This site poses a mixed chemical problem. It offers hydrophobic side chains on a set of strands, bordered by loops with polar and charged groups, so a binder has to cover the oily surface without stranding hydrogen-bonding partners. The target is a DUF4198 domain-containing protein from unclassified Acidobacteriota, and the sequence shown may be one domain of it.

Target sequence: MKLKKLVAALILLGTLSTLAQAHHSFAMYDQTKTLTLTGKLTRFVLGANHAQLLFELLGPDGKPQLDANGKPIVWGVETGSAKQLASAGITVETFPFGTIFTVSLWQLRDGRNFGAMTLTGGRLIGCGTTFPEGGCNEKTGKVYLNGGDTQVNDARRLGR

Starting design, a 63-residue minibinder: MKILTEEQLSDLRSEFFIEFLESTNDMDYLVEKFFKFVKKEVPGVGEDEFEYIKDYFKKNTHN

Computed backbone of the complex, before any changes:
Amino acid sequence: MKLKKLVAALILLGTLSTLAQAHHSFAMYDQTKTLTLTGKLTRFVLGANHAQLLFELLGPDGKPQLDANGKPIVWGVETGSAKQLASAGITVETFPFGTIFTVSLWQLRDGRNFGAMTLTGGRLIGCGTTFPEGGCNEKTGKVYLNGGDTQVNDARRLGR
Amino acid sequence: MKILTEEQLSDLRSEFFIEFLESTNDMDYLVEKFFKFVKKEVPGVGEDEFEYIKDYFKKNTHN
């Protein structure tokens, strides 16, 4: 009896973690502001529900932005699944380490450097591994559509 | 013994990277940090699960 209840509690904790992550709260992002950021990719995180791209933030001149300790400022953005990204042409092969890219996102309300990729003004623009003259934008890079802009968060926002 | 599925690990890894925003190329360091995160979030995960969790993490997380 007691061992059975302990095992059930452990199973419930495991399933609760899965359910919570699968139903990421749309409300945790500040959907009143779309940020457009250019970064240098440092990590491509493959996920069945959401992929994540981690990047060092770049300024308009392509220089790394630094925190108060002189370390690169790191951001993350969650997208659609790795499969959805691949269908749009975004893979670990097309976006290797050091890829310069521009993304639009809604930041976490608590101000951490993390967001959800959004349809609003939103495209992912890939610029290869060399910062282009004039910045990484629609004129200088390749526009990738539908890879991450179909996020569950956008669907919940639009559907009430 | 495995008490976590790959889908559960994928969700935990997503939550991990929301919290862990460091510029590092040290995959062994990241694996150590991720394993500590998993043990914190999932009671019952012990040291005997390390190799499985490490192999999952390295397979699905790219520098």

All structures and outcomes here are computed predictions, with no experimental check. Each round makes a change to the binder and compares it with the incumbent, the best design so far.

## Round 1

Problem: The binder's Leu21, in a loop after helix 1, rests against the target's Val74, Asn113 and Phe114. How does L21I fare?

Solution: Predicted affinity falls. Isoleucine keeps those partners and adds the target's Trp75. Elsewhere, the backbone of binder Ile18 gains a hydrogen bond to target Arg112, while binder Leu30 leaves target Arg43. Isoleucine branches next to the backbone, a shape that may suit this loop less well.

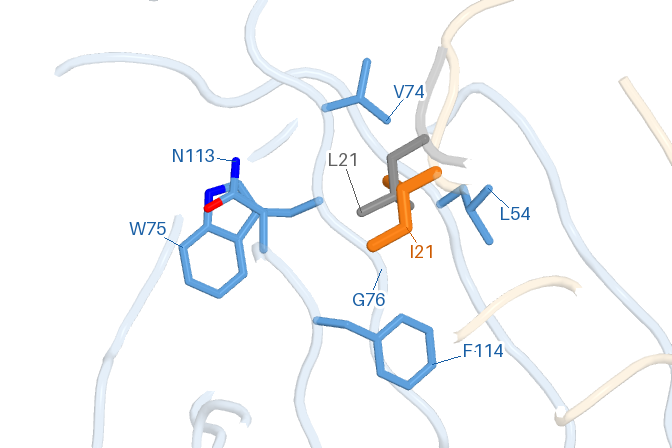
L21I beside the target's Val74, Trp75, Asn113 and Phe114, with the old side chain in gray, the new one in orange and target residues in blue. The close-ups each come from a single predicted structure, whose polar contacts are dashed; the text counts only contacts that most of the models share.

## Round 2

Problem: Phe17, on the binder's helix 1, lies against the target's strand residues Arg43, Val45 and Leu54. What does F17L do?

Solution: It ranks worse, and the variant cannot be placed reliably on the target. Leucine is still hydrophobic, but it probably cannot span this patch as a broad, flat ring does.

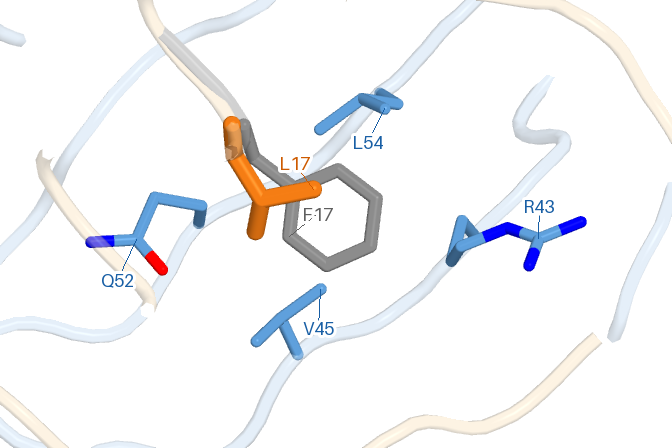
F17L with the target's Arg43, Val45, Gln52 and Leu54.

## Round 3

Problem: His62, in the binder's tail, forms a backbone-to-backbone hydrogen bond with the target's Phe44 and touches its Leu46 and Val92. What follows from H62V?

Solution: The ranking is about level, and the incumbent stays. Valine keeps the backbone bond and the Val92 contact but loses Leu46. A main-chain bond needs no particular side chain, which may explain the tolerance.

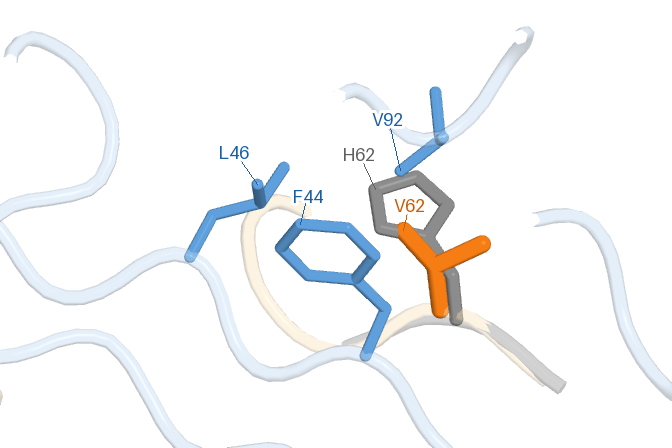
H62V with the target's Phe44, Leu46 and Val92.

## Round 4

Problem: The binder's Phe35, on helix 2, has no lasting contact with the target. Does F35Y matter?

Solution: Predicted affinity is essentially unchanged. Tyrosine finds no steady partner on the target either, and the binder apparently accommodates the added hydroxyl.

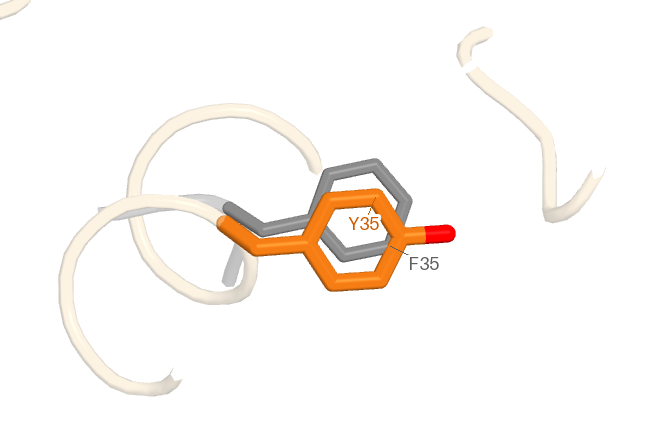
F35Y, with no target residue near enough to draw.

## Round 5

Problem: Ile18, on the binder's helix 1, leans on the target's Phe114. What is the effect of I18F?

Solution: The change is expected to reduce affinity. The ring keeps Phe114 and reaches the target's Met28, while binder Glu15 loses its hydrogen bond to target His24. The extra bulk may fit awkwardly, even though it touches more of the target.

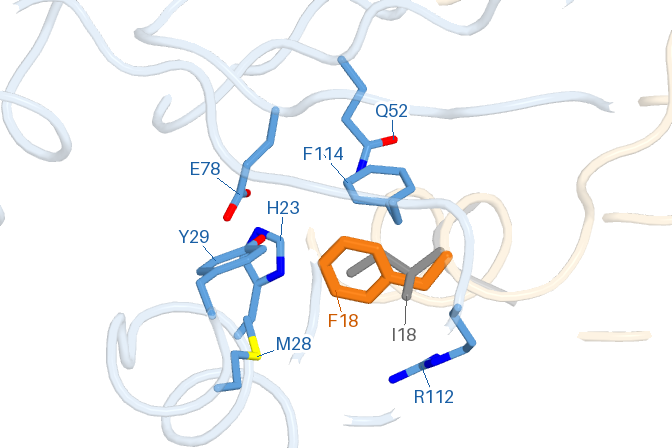
I18F among the target's Met28, Tyr29, Arg112 and Phe114.

## Round 6

Problem: I18V shortens the same binder isoleucine that contacts the target's Phe114. How does it compare?

Solution: It ranks about the same, so isoleucine stays. Valine still reaches Phe114, and a compact side chain seems sufficient. The bond from binder Glu15 to target His24 disappears here too, so that loss alone is unlikely to explain the phenylalanine result.

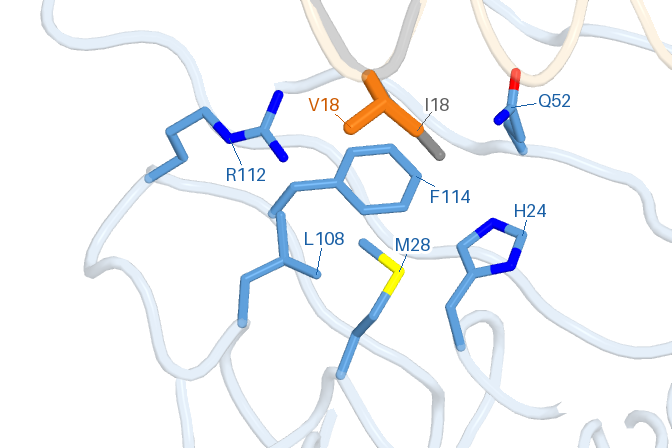
I18V near the target's His24, Met28, Leu108 and Phe114.

## Round 7

Problem: The binder's Pro43 sits in a loop and makes no steady contact with the target. What happens with P43M?

Solution: The variant ranks worse. Methionine gains no steady contact, and the bond from binder Glu15 to target His24 is again absent. The contacts offer no clear explanation, though proline's rigid ring may help hold the binder's loop in shape.

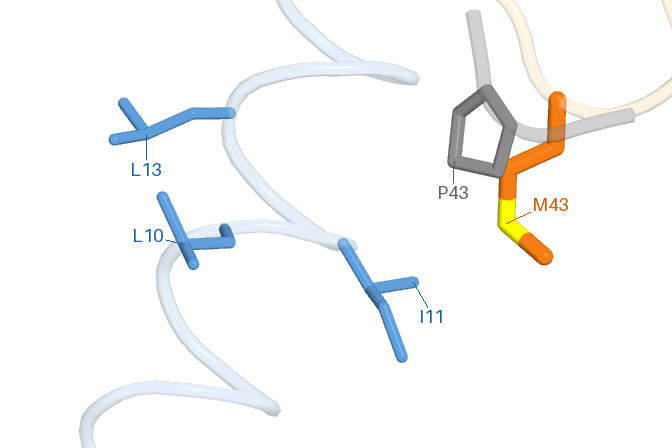
P43M with the target's Leu10, Ile11 and Leu13.

## Round 8

Problem: Leu12 lies on the binder's helix 1 but does not consistently touch the target. What does L12R do?

Solution: Predicted affinity falls sharply, and no dependable binding pose emerges. Target contacts cannot account for this. One possibility is that leucine supports the binder's own hydrophobic packing, which a charged side chain would disturb.

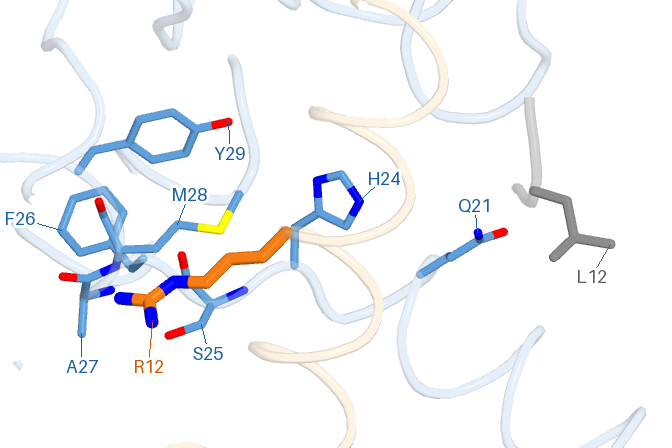
L12R laid onto the earlier design's pose, near the target's Gln21, His24, Phe26 and Met28.

## Round 9

Problem: L21T puts threonine in place of the binder leucine that meets the target's Val74, Asn113 and Phe114. What is the result?

Solution: It ranks far worse, with its position on the target uncertain. Threonine shares isoleucine's early branch but is also shorter and polar. Taken together, the variants suggest that this largely oily patch favors both leucine's shape and its hydrophobicity.

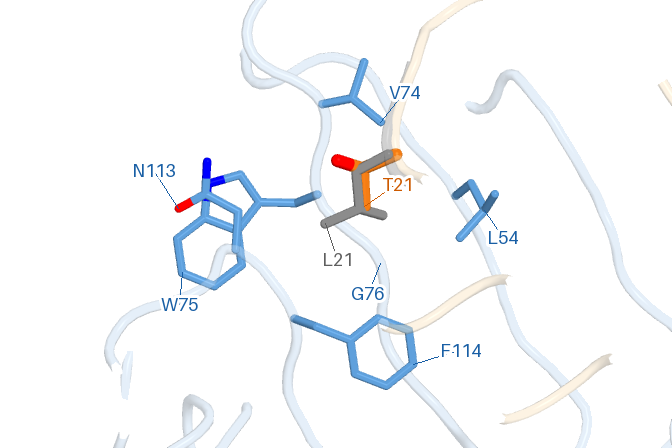
L21T with the target's Leu54, Val74, Asn113 and Phe114.

## Round 10

Problem: L12K places lysine at the binder's Leu12, which has no steady target partner. How does the design respond?

Solution: The change is expected to reduce affinity greatly, and again the complex has no reliable arrangement. Lysine and arginine are both long and positively charged. Their results do not reveal whether the cost comes from adding that charge or from removing leucine.

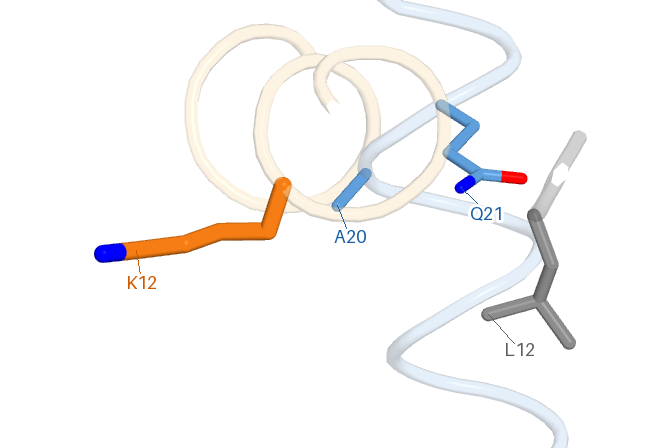
L12K laid onto the earlier design's pose, near the target's Ala20 and Gln21.

## Round 11

Problem: Arg13, on the binder's helix 1, touches the target's Val45 and hydrogen-bonds to the backbone of its Leu46. What comes of R13Q?

Solution: Predicted affinity rises sharply, and this design becomes the incumbent. Glutamine keeps Val45 but gives up the Leu46 bond. Binder Ser10 now hydrogen-bonds to the backbone of target Ala48, and binder Asn60 rests on target Leu46. Binder Leu21 trades target Val74 for Leu54, and binder Leu30 leaves target Arg43. A shorter, neutral side chain may let the binder settle more comfortably against a site that has arginines of its own.

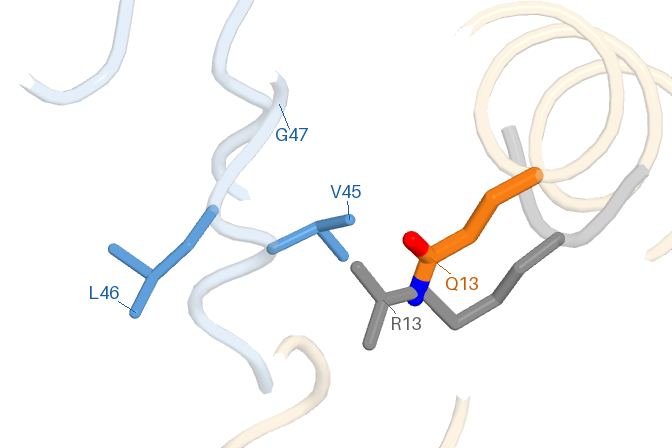
R13Q beside the target's Val45, Leu46 and Gly47.

## Round 12

Problem: The incumbent now carries Gln13. Its neighbor on helix 1, Ser14, hydrogen-bonds through its backbone to the target's Gln52. How does S14T fare?

Solution: It ranks worse. Threonine keeps the bond and also presses against Gln52, while binder Leu21 picks up target Val74 and Trp75. The added contacts do not explain the decline, but an extra methyl group may crowd a close approach, and threonine generally suits helices poorly.

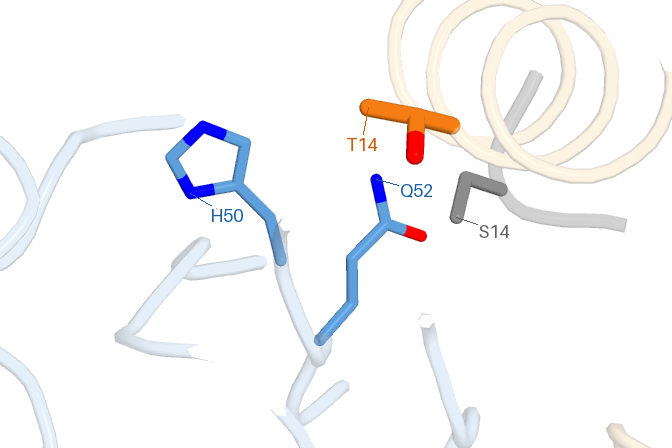
S14T with the target's His50 and Gln52.

## Round 13

Problem: S14Q offers a longer polar side chain where the binder's Ser14 backbone bonds to the target's Gln52. What is the outcome?

Solution: Predicted affinity falls. Glutamine retains that bond, contacts the target's His50 and Gln52, and hydrogen-bonds to the His50 backbone. Binder Leu21 regains target Val74, but binder Asp11 loses its hydrogen bond to target Asn49. Both replacements are larger than serine, which suggests that space here is limited.

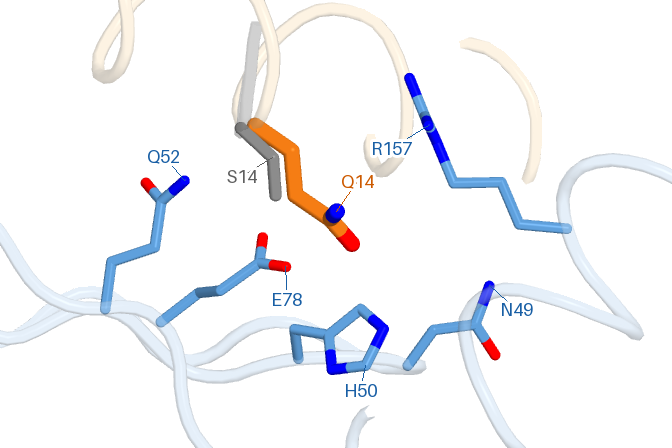
S14Q near the target's Asn49, His50 and Gln52.

## Round 14

Problem: In the incumbent, binder His62 pairs its backbone with the target's Phe44 and lies against Phe44, Leu46 and Val92. What does H62V do alongside Gln13?

Solution: This time it is expected to enhance affinity, and the design with Gln13 and Val62 becomes the incumbent. Valine preserves all those contacts, including Leu46, and binder Leu21 gains target Val74 and Trp75. Valine suits hydrophobic neighbors and an extended backbone. Since the same change was neutral in round 3, its benefit probably depends on how the binder sits once Gln13 is present.

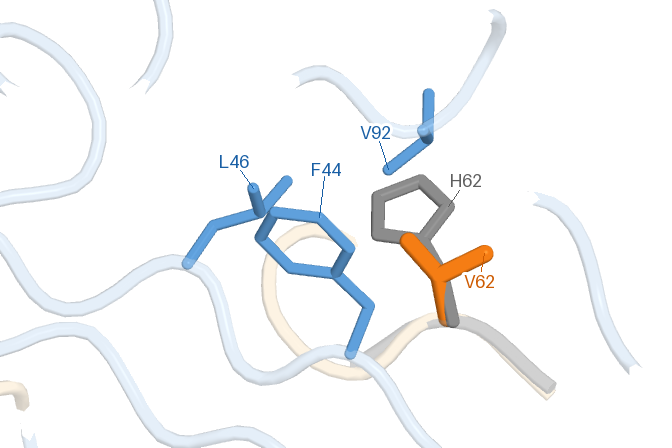
H62V in the Gln13 design, with the target's Phe44, Leu46 and Val92.

## Round 15

Problem: Asn60, at the end of the binder's helix 3, touches the target's Leu46 and shares a backbone-to-backbone hydrogen bond with it. What is the effect of N60Y?

Solution: The design ranks worse. Tyrosine keeps both interactions and adds none, so the contacts leave the result unexplained. Asparagine may better support the backbone shape where the helix gives way to the tail.

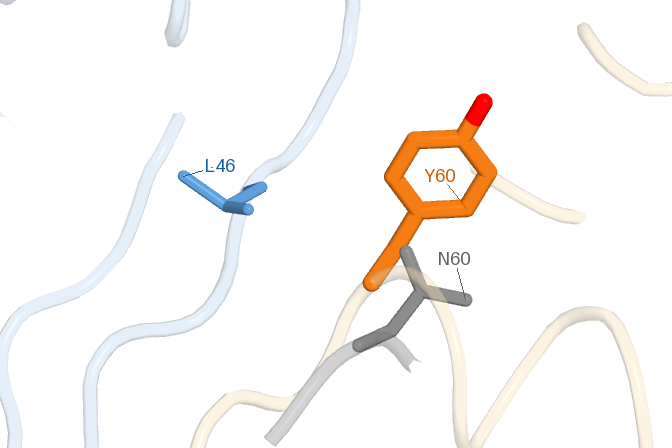
N60Y beside the target's Leu46.

## Round 16

Problem: Glu6, early in the binder's helix 1, has no persistent target contact. Does E6Y make a difference?

Solution: Predicted affinity holds about steady, and glutamate stays. Tyrosine does not consistently engage the target either, so exchanging a negative charge for a ring seems to matter little here.

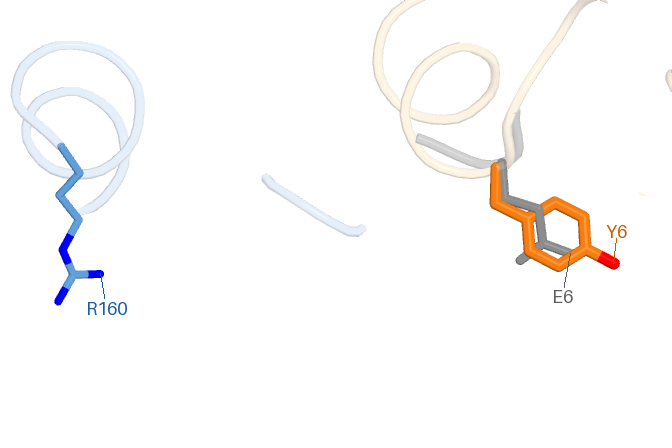
E6Y with the target's Arg160.

## Round 17

Problem: The incumbent's Ile18 contacts the target's Phe114, and its backbone hydrogen-bonds to the target's Arg112. How does I18L compare?

Solution: It is expected to reduce affinity. Leucine keeps both interactions and reaches the target's Leu108. Binder Ser23 gains a hydrogen bond to target Glu56, while binder Leu21 loses target Trp75. With valine tolerated earlier and phenylalanine disfavored, position 18 appears to prefer a compact side chain that branches next to the backbone.

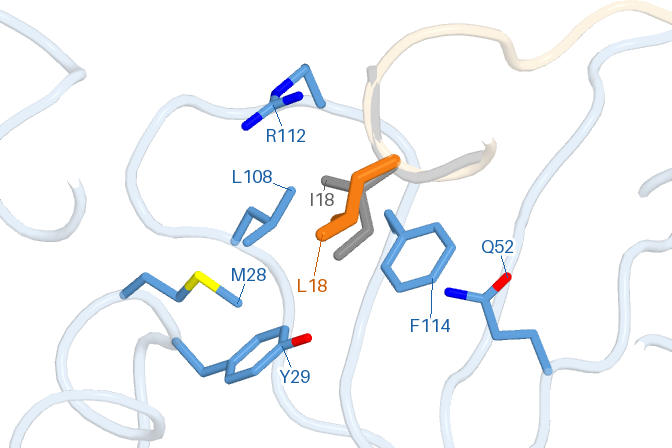
I18L among the target's Met28, Leu108, Arg112 and Phe114.

## Round 18

Problem: E6V puts a small hydrophobic residue at the binder's Glu6, which lacks a steady target partner. What follows?

Solution: The ranking stays about even, and the incumbent remains. Like tyrosine, valine makes no lasting contact, consistent with a position outside the interface.

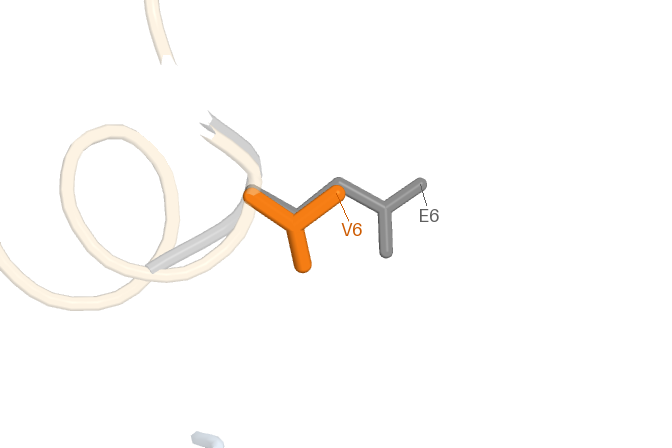
E6V with the old binder laid onto the new pose and no target residue near enough to draw.

## What the predictions favor

The best design carries R13Q and H62V. It ranks far better than the start, and its interface is predicted with confidence.

Final design: MKILTEEQLSDLQSEFFIEFLESTNDMDYLVEKFFKFVKKEVPGVGEDEFEYIKDYFKKNTVN

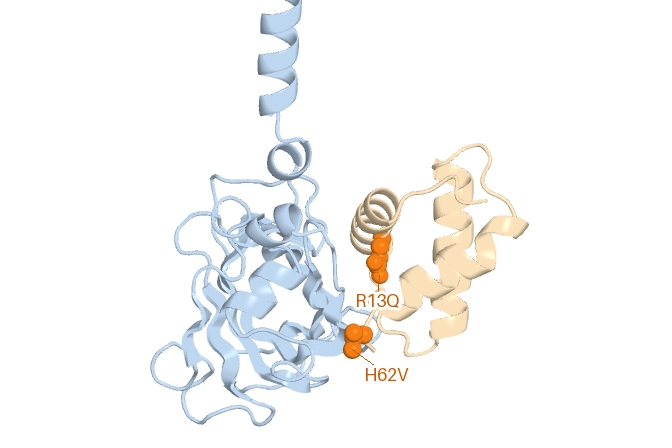
The whole final complex, with the target in pale blue, the binder in pale orange and the side chains changed by R13Q and H62V as orange spheres.

Helix 1 and the loop after it carry much of the modelled interface. The predictions favor an aromatic ring at binder position 17, over the target's Arg43, Val45 and Leu54. They favor isoleucine at 18, or possibly valine, against the target's Phe114, and leucine at 21 against its Leu54, Val74, Trp75 and Asn113. Neutral glutamine is preferred to arginine at 13, beside target Val45, and small serine is preferred at 14, beside target Gln52. Polar links that no round changed directly join binder Ser10 to the Ala48 backbone, binder Asp11 to Asn49 and, through a salt bridge, binder Glu19 to Arg112.

The binder's C-terminal end forms another anchor, with the backbones of positions 60, 62 and 63 bonding to the target's Leu46, Phe44 and Arg43, respectively. Here the predictions favor asparagine over tyrosine at 60 and, with Gln13 present, valine at 62.

They argue against enlarging binder position 14, shrinking 17 to leucine, putting leucine or phenylalanine at 18, and putting isoleucine or threonine at 21. They also disfavor arginine or lysine at 12 and methionine at 43, although neither position steadily touches the target, whereas 6 and 35 tolerate the changes tried. On this target, a side chain's fit appears to be a better guide than how many neighbors it reaches.